# Designing a minibinder against glycine cleavage system H protein

How can a helical binder cover a surface where greasy side chains lie among carboxylates? Nonpolar groups favor burial, whereas charged groups pay a price for leaving water unless they find polar partners. This site on glycine cleavage system H protein presents both.

Target sequence: MRSASQPSSLPTIPRRADPKETTVYPDDLKYTTEHEWVRSPGEAEGSVRIGITHFAQDALGDIVYVSLPSVGDQVTAGDTCGELESTKSVSDIYAPLTGEVVARNDALDATPELVNNDPYAAGWLFEIVPADAGAVDGLLDSATYQSGLEG

Starting binder, 69 residues: EYYSSEEEIIEELERILKLVRSGAAPPEELLKKLRKIYLPLKKMPNANEAKKMFYEVFRLAYKAKKAQQ

A model of the two together, with the target as the first chain:
């Protein structure tokens, strides 16, 4: 007998497998080497949602300002498209995919700490409609992303 | 950390805002001052007006920095 539902609420595997923050890297997301996550689908039709990982927000410290692309902007995979300002440093935001920006998280203007406190949900950054809908499949899965953090 | 009240923080933010608007000080120096205000502000209970003003002033100083680059 095997249960697939709520038994995973017991923190057995993450405790033994990884003492780092890697237990907070959802398996249903895609990732970049620049520490961004991509959720497909996003909220807007045809879109994907983008944010930064637990690793990135932890490394940056308290986020005090987020510079995001404007709705209607075209972004190119691998190019910078925004910035995160923290109490410790400034970090670029890289576009994970080529496409058109269709939404941005305006709550971050008044509450940038959402990026720290809830990076995979309320702390999202922006959404794009990818120029190539299949490009998201070329991004890293959670296991591959986590293996790169060992460096 | 040498700010003991919300009013003291607001007064400092008003001084910084005036400097941002006039261009009288380098924006990077103003951002540095703002970063030092953040920790006492974060720890201060019931400082919503100062927090709102902080983020507005930070945004303006950031934009001034980018306009000079």
């Amino acid at each position: 007998m095997r249960s697939a539902s709520q038994p995973s609420s017991l923190p057995t595997i993450p405790r033994r497998a990884d003492p780092k923050e890697t237990t907070v890297y959802p398996d249903d997301l895609k990732y970049t080497t620049e520490h961004e996550w991509v959720r497909s689908p996003g909220e807007a039709e045809g879109s994907v949602r983008i944010g930064i990982t637990h690793f990135a927000q932890d490394a940056l410290g308290d986020i005090v300002y987020v510079s995001l692309p404007s709705v209607g902007d075209q972004v190119t995979a691998g190019d910078t498209c925004g910035e995160l300002e923290s109490t410790k440093s400034v970090s670029d935001i890289y576009a994970p995919l080529t496409g058109e920006v269709v939404a941005r998280n305006d709550a971050l203007d008044a509450t940038p700490e959402l990026v720290n406190n809830d990076p995979y949900a309320a702390g999202w950054l922006f959404e794009i409609v990818p120029a190539d809908a299949g490009a998201v499949d070329g991004l890293l899965d959670s296991a591959t992303y986590q293996s790169g953090l060992e460096g | 950390e040498y700010y003991s009240s919300e009013e003291e923080i607001i007064e400092e933010l008003e001084r910084i805002l005036k400097l941002v608007r006039s261009g009288a000080a380098p924006p990077e120096e103003l951002l540095k001052k703002l970063r030092k205000i953040y920790l006492p502000l974060k720890k201060m209970p019931n400082a919503n007006e100062a927090k709102k003003m902080f983020y507005e002033v930070f945004r303006l100083a950031y934009k001034a920095k980018k306009a000079q680059q």

The target's strands display Val64 and Tyr65 alongside Glu83 and Glu85, with Asp62 in a loop and Asp109 and Pro112 in a helical stretch. The binder faces them with its second and third helices. All complexes here are computer models, and the binding outcomes are predictions drawn from them, not measurements.

Each mutant is made from, and compared with, the template, meaning the best binder so far. Mutations are always in the binder.

## Valine in place of Glu11

Glu11, in helix 1, has no lasting contact with the target. Carrying valine, the binder is predicted to attach about as firmly as before. Valine makes no lasting contact either, which probably explains the indifference. The template is unchanged.

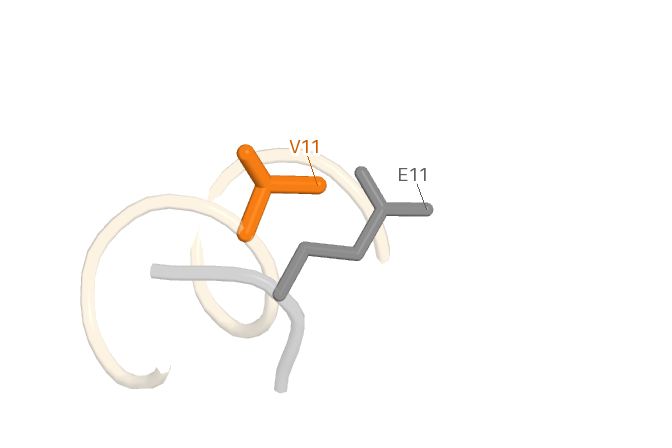
Valine in place of Glu11, with the old side chain gray and the new orange; target residues, blue in close-ups, are too distant to appear. In every panel, a dashed line is a polar contact in that particular model; only those that persist from model to model count as bonds in the text.

## Lysine in place of Tyr38

Tyr38, in helix 2, rests against the target's Asp62, Val64 and Thr87. With lysine here, the mutant is predicted to underperform the template by a wide margin. The model finds no reliable placement for it. Lysine could in principle pair with the aspartate, but a flexible chain probably cannot replace the ring's broad packing surface.

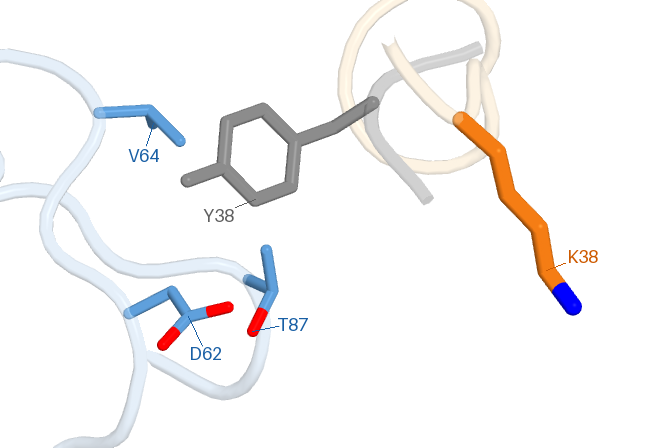
Lysine in place of Tyr38, overlaid on the template's pose beside target Asp62, Val64 and Thr87.

## Leucine in place of Arg35, histidine in place of Lys65

Arg35 in helix 2 and Lys65 in helix 3 both form salt bridges with target Glu85. Arg35 also hydrogen-bonds to the backbone of target Ser86 and touches Thr87. The mutant's modeled interaction loses strength against the template. Its position is uncertain. Removing both of the glutamate's partners is a plausible cause, although the mutations' effects cannot be separated.

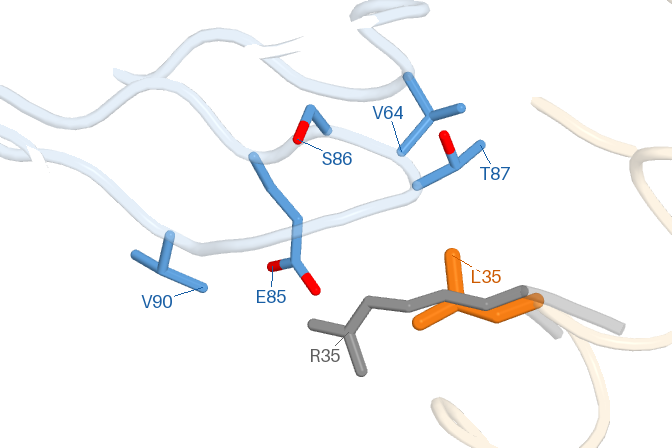
Leucine in place of Arg35, with target Val64, Glu85, Ser86, Thr87 and Val90.

## Leucine in place of Lys42

Lys42, in helix 2, forms a salt bridge with target Asp62. Against the template, the leucine mutant likely loses heavily on predicted binding. No dependable complex emerges, suggesting that this charge pair helps anchor the helix.

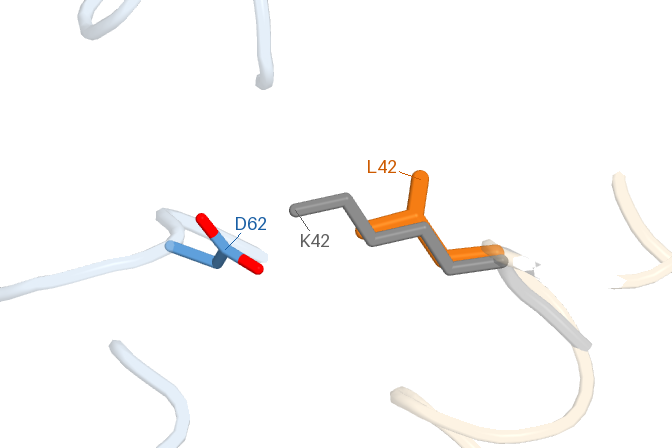
Leucine in place of Lys42, overlaid on the template's pose beside target Asp62.

## Arginine in place of Lys65

The template is still the starting design, where Lys65 pairs with target Glu85. Given arginine, the model expects improved binding. The salt bridge persists, and arginine's longer reach and flat guanidinium group may suit the carboxylate better. This mutant becomes the template.

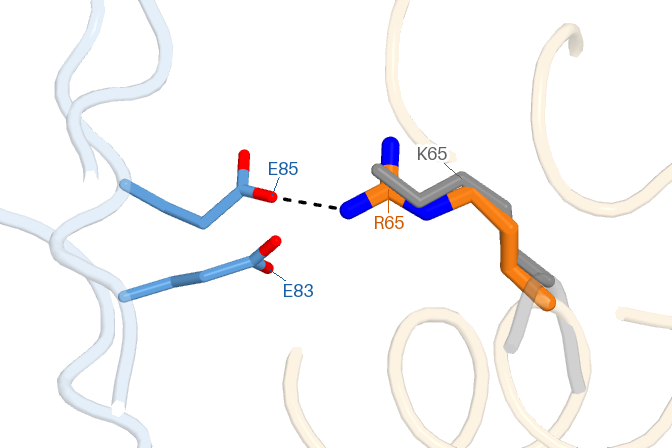
Arginine in place of Lys65, with target Glu83 and Glu85.

## Leucine in place of Lys42 and Phe58, methionine in place of Phe54

Lys42 pairs with target Asp62. In helix 3, both phenylalanines cover target Val64, and Phe58 also meets target Tyr65 and Glu85. Carrying these mutations, the binder is predicted to attach far less firmly. It cannot be placed reliably. Losing Lys42 was already costly alone, so the rings' contribution remains unresolved here.

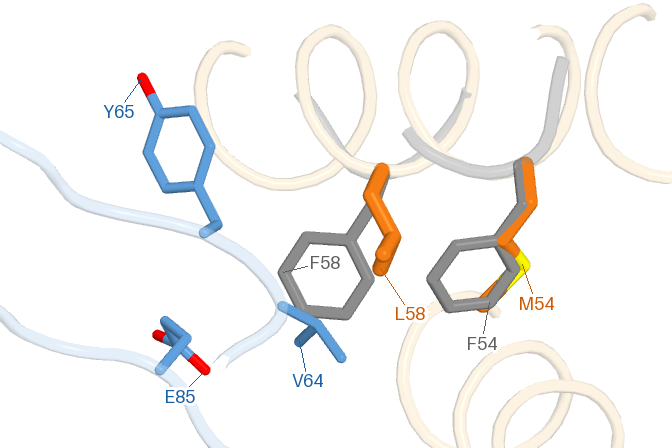
Leucine in place of Phe58 and methionine in place of Phe54, overlaid on the template's pose beside target Val64, Tyr65 and Glu85.

## Lysine in place of Arg59

Arg59, in helix 3, lies against target Tyr65. The lysine mutant outperforms the template in the prediction. Lysine keeps both the charge and the contact with that ring, so the contacts do not explain the gain. The mutation is carried forward.

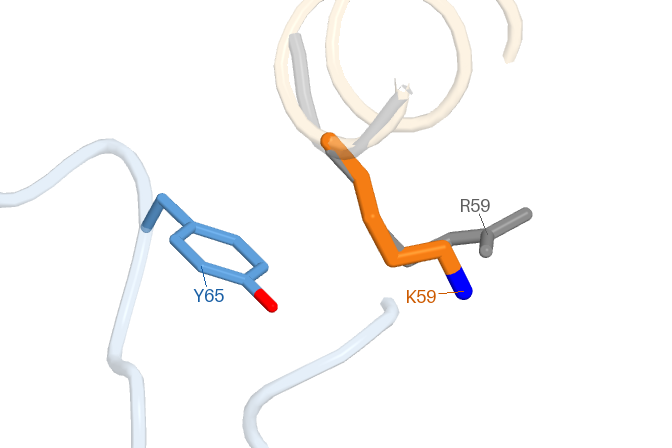
Lysine in place of Arg59, with target Tyr65.

## Isoleucine in place of Leu31 and Lys63, alanine in place of Glu56

Leu31 in helix 2 and Glu56 in helix 3 lack stable target contacts, while Lys63 only grazes target Tyr65. The mutant's computed interaction gains strength over the template. None of the new residues engages the target steadily. An effect on the binder's own helices is possible, but no single mutation can be credited. All three join the template.

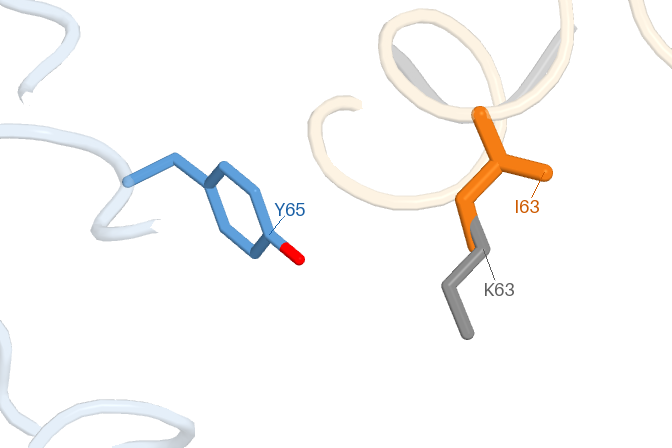
Isoleucine in place of Lys63, with target Tyr65.

## Alanine in place of Arg65

Arg65 forms a salt bridge with target Glu85. Against the template, alanine likely loses by a large margin on predicted binding. Its methyl group makes no sustained contact. Together with the earlier arginine result, this suggests that the position needs length and positive charge.

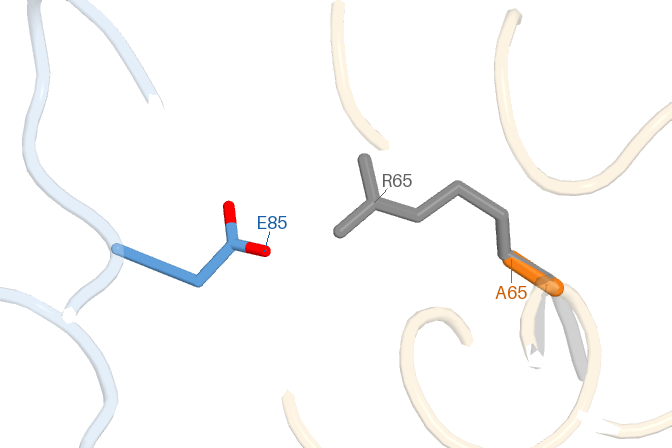
Alanine in place of Arg65, with target Glu85.

## Asparagine in place of Lys66

Lys66, near the end of helix 3, pairs with target Glu83. Given asparagine, the model expects greatly diminished binding. The short, neutral side chain loses the salt bridge, which is the likeliest cause. Elsewhere, binder Tyr38 gains a hydrogen bond to target Asp62, while Arg35 leaves target Thr87 and Tyr62 loses a hydrogen bond to target Ser67.

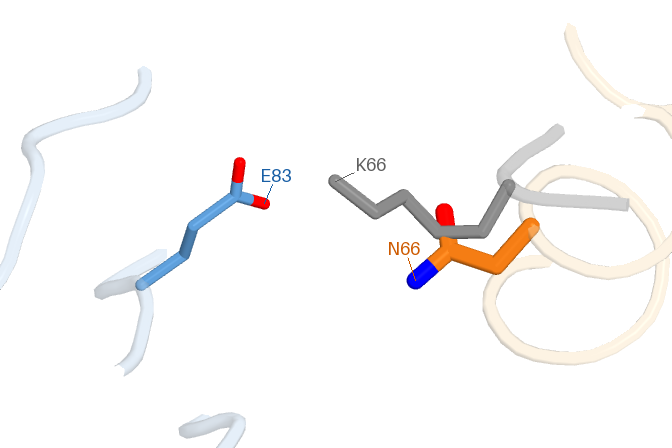
Asparagine in place of Lys66, with target Glu83.

## Leucine in place of Arg35, glutamate in place of Leu60

Arg35 pairs with target Glu85 and contacts the target's Ser86 backbone, Thr87 and Ser89. Leu60, in helix 3, has no regular target partner. Carrying both mutations, the binder is predicted to attach more firmly, and it becomes the template.

Leu35 only brushes the target, and Glu60 makes no lasting contact. However, binder Tyr38 gains a hydrogen bond to target Asp62, and Lys59 a salt bridge to target Asp109. Lys42 keeps its bridge but stops packing against target Asp62, Tyr55 leaves target Ala110, and Tyr62 loses its hydrogen bond to target Ser67.

The gain may come from this rearrangement, though neither mutation is isolated. Leu35 previously accompanied histidine at binder position 65. Here Arg65 still serves target Glu85, perhaps making Arg35 dispensable.

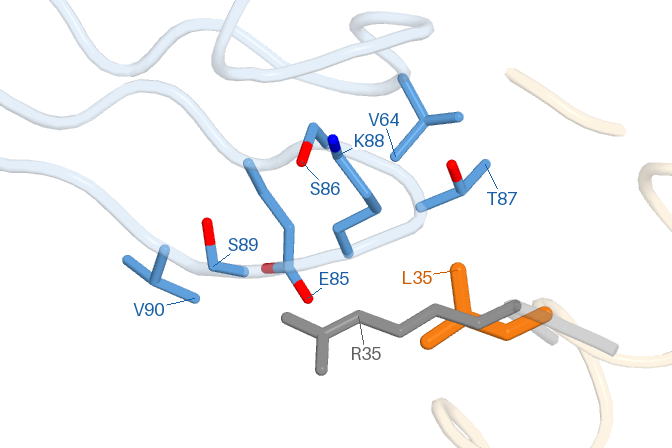
Leucine in place of Arg35, with target Val64 and the stretch from Glu85 to Val90.

## Glutamate in place of Lys66

Lys66 still bridges to target Glu83. With glutamate there, the mutant is predicted to underperform the template. Two negative charges now sit close together, so repulsion probably replaces attraction. As with asparagine, the target's carboxylate loses a positive partner.

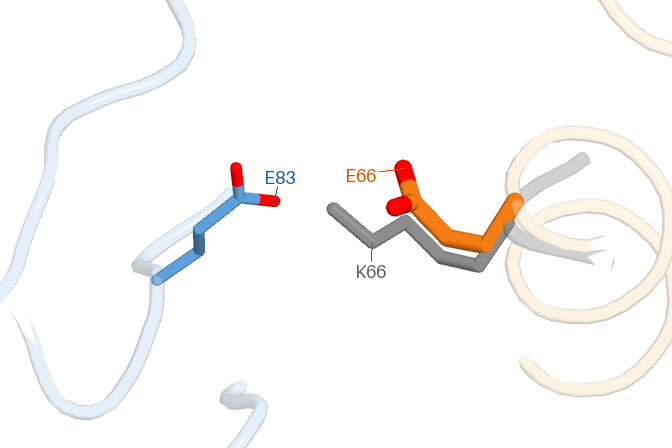
Glutamate in place of Lys66, with target Glu83.

## Leucine in place of Phe54, alanine in place of Phe58, isoleucine in place of Tyr62

Both phenylalanines cover target Val64. Tyr62, further along helix 3, lies against target Tyr65 and Ser67 and hydrogen-bonds to Glu83. The mutant's modeled interaction is far weaker than the template's. Leu54 and Ala58 make no stable contact, although Ile62 reaches target Tyr65 and Glu85, and Tyr55 adds packing against target Glu113. The smaller side chains probably leave the nonpolar patch poorly covered.

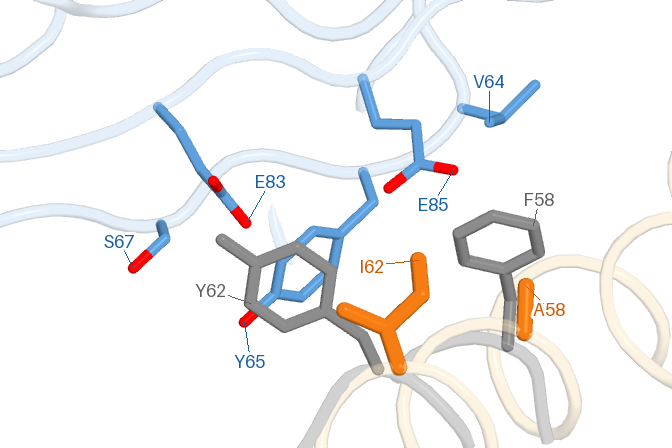
Isoleucine in place of Tyr62 and alanine in place of Phe58, with target Val64, Tyr65, Ser67, Glu83 and Glu85.

## Glutamate in place of Tyr38 and Phe54, arginine in place of Lys66

Tyr38 and Phe54 both touch target Val64, Tyr38 also bonds to target Asp62, and Lys66 pairs with target Glu83. Against the template, this combination likely loses badly on predicted binding. The model settles on no clear arrangement. Burying carboxylates against a valine and near an aspartate is probably expensive. The arginine preserves its position's charge and cannot be judged separately.

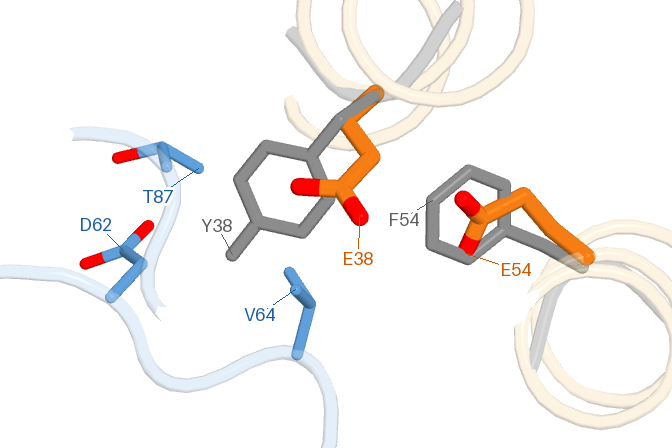
Glutamate in place of Tyr38 and Phe54, overlaid on the template's pose beside target Asp62, Val64 and Thr87.

## Glutamine in place of Tyr38, leucine in place of Phe58

Tyr38 and Phe58 converge on target Val64 from different helices. Given these replacements, the model expects sharply diminished binding. No trustworthy binding geometry results. Glutamine can hydrogen-bond and leucine is hydrophobic, so the missing property may be the size and flatness of one or both rings.

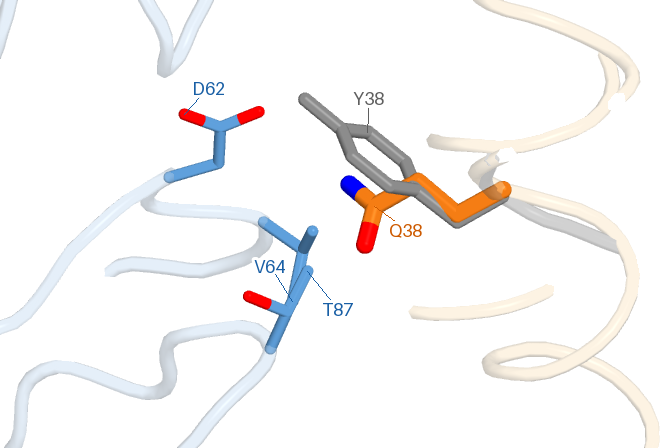
Glutamine in place of Tyr38, overlaid on the template's pose beside target Asp62, Val64 and Thr87.

## Valine in place of Ile31, histidine in place of Tyr55

Ile31 skims target Glu85, while Tyr55 in helix 3 sits against target Val64 and Pro112. Carrying both mutations, the binder is expected to attach less firmly. Val31 keeps the glancing contact. His55 touches target Ala110 and Pro112 but no longer Val64, a loss that may explain the result, though Val31 could contribute.

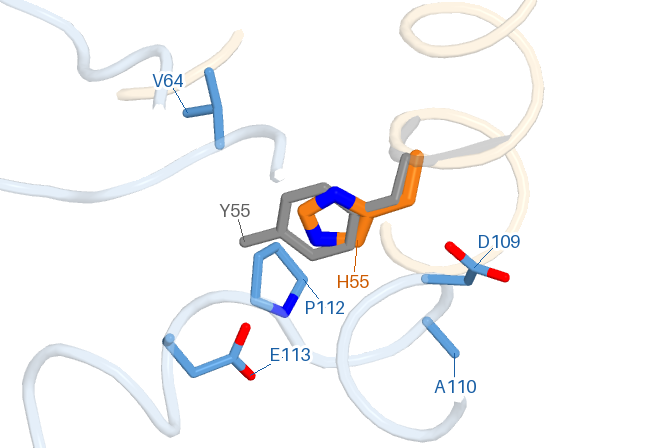
Histidine in place of Tyr55, with target Val64, Asp109, Ala110, Pro112 and Glu113.

## Leucine in place of Ile31 and Phe58, phenylalanine in place of Tyr62

Ile31 lightly touches target Glu85, Phe58 spans target Val64, Tyr65 and Glu85, and Tyr62 hydrogen-bonds to target Glu83. Against the template, this mutant likely loses by far on predicted binding.

Leu31 has no persistent contact, and Leu58 reaches only target Val64. Phe62 meets target Val64, Tyr65 and Glu85 but lacks the bonding hydroxyl. Binder Phe54 also loses its packing, and Lys66 its salt bridge, suggesting that the combined changes disturb their neighbors along helix 3.

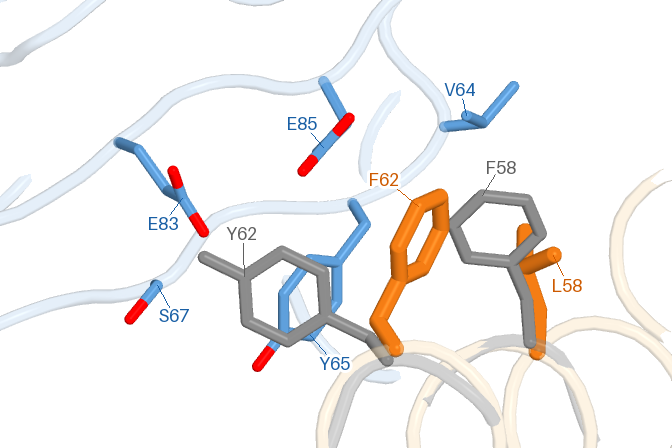
Phenylalanine in place of Tyr62 and leucine in place of Phe58, with target Val64, Tyr65, Ser67, Glu83 and Glu85.

## The final design and what the target favors

The best design is the template established by leucine in place of Arg35 and glutamate in place of Leu60. It also inherits Ile31, Ala56, Lys59, Ile63 and Arg65. It is predicted to bind far better than the start, with a confidently modeled interface.

Final sequence: EYYSSEEEIIEELERILKLVRSGAAPPEELIKKLLKIYLPLKKMPNANEAKKMFYAVFKEAYIARKAQQ

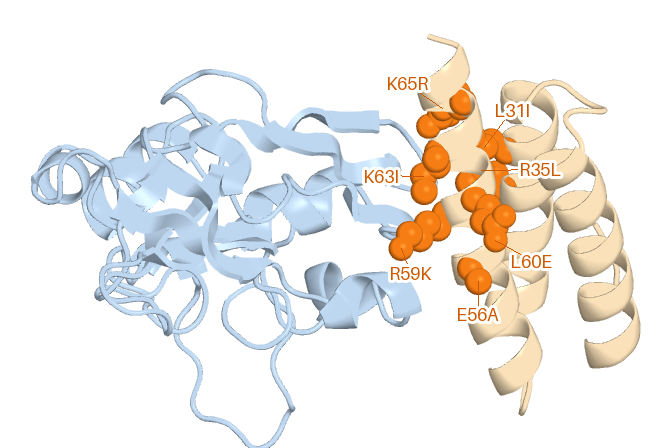
The final complex, with the target pale blue, the binder pale orange and side chains that differ from the start as orange spheres.

The predictions favor an aromatic center bordered by positive charges. Binder Tyr38, Phe54, Tyr55 and Phe58 surround target Val64, while Phe58 and Tyr62 cover target Tyr65. Tyr38 and Tyr62 also hydrogen-bond to target Asp62 and Glu83, respectively, serving both sides of the site's chemistry. Among these rings, only Tyr38 is mutated alone, so the case for the others rests on combinations.

Around that center, the models favor long, basic side chains: Lys42 for target Asp62, Arg65 for target Glu85 and Lys66 for target Glu83. Arginine is preferred to lysine at binder position 65, but lysine to arginine at 59, where it ultimately pairs with target Asp109. Position 35 can do without its charge in the final setting.

The predictions argue against shrinking the rings, putting charges in their place, or removing the positive charge at binder positions 42, 65 and 66.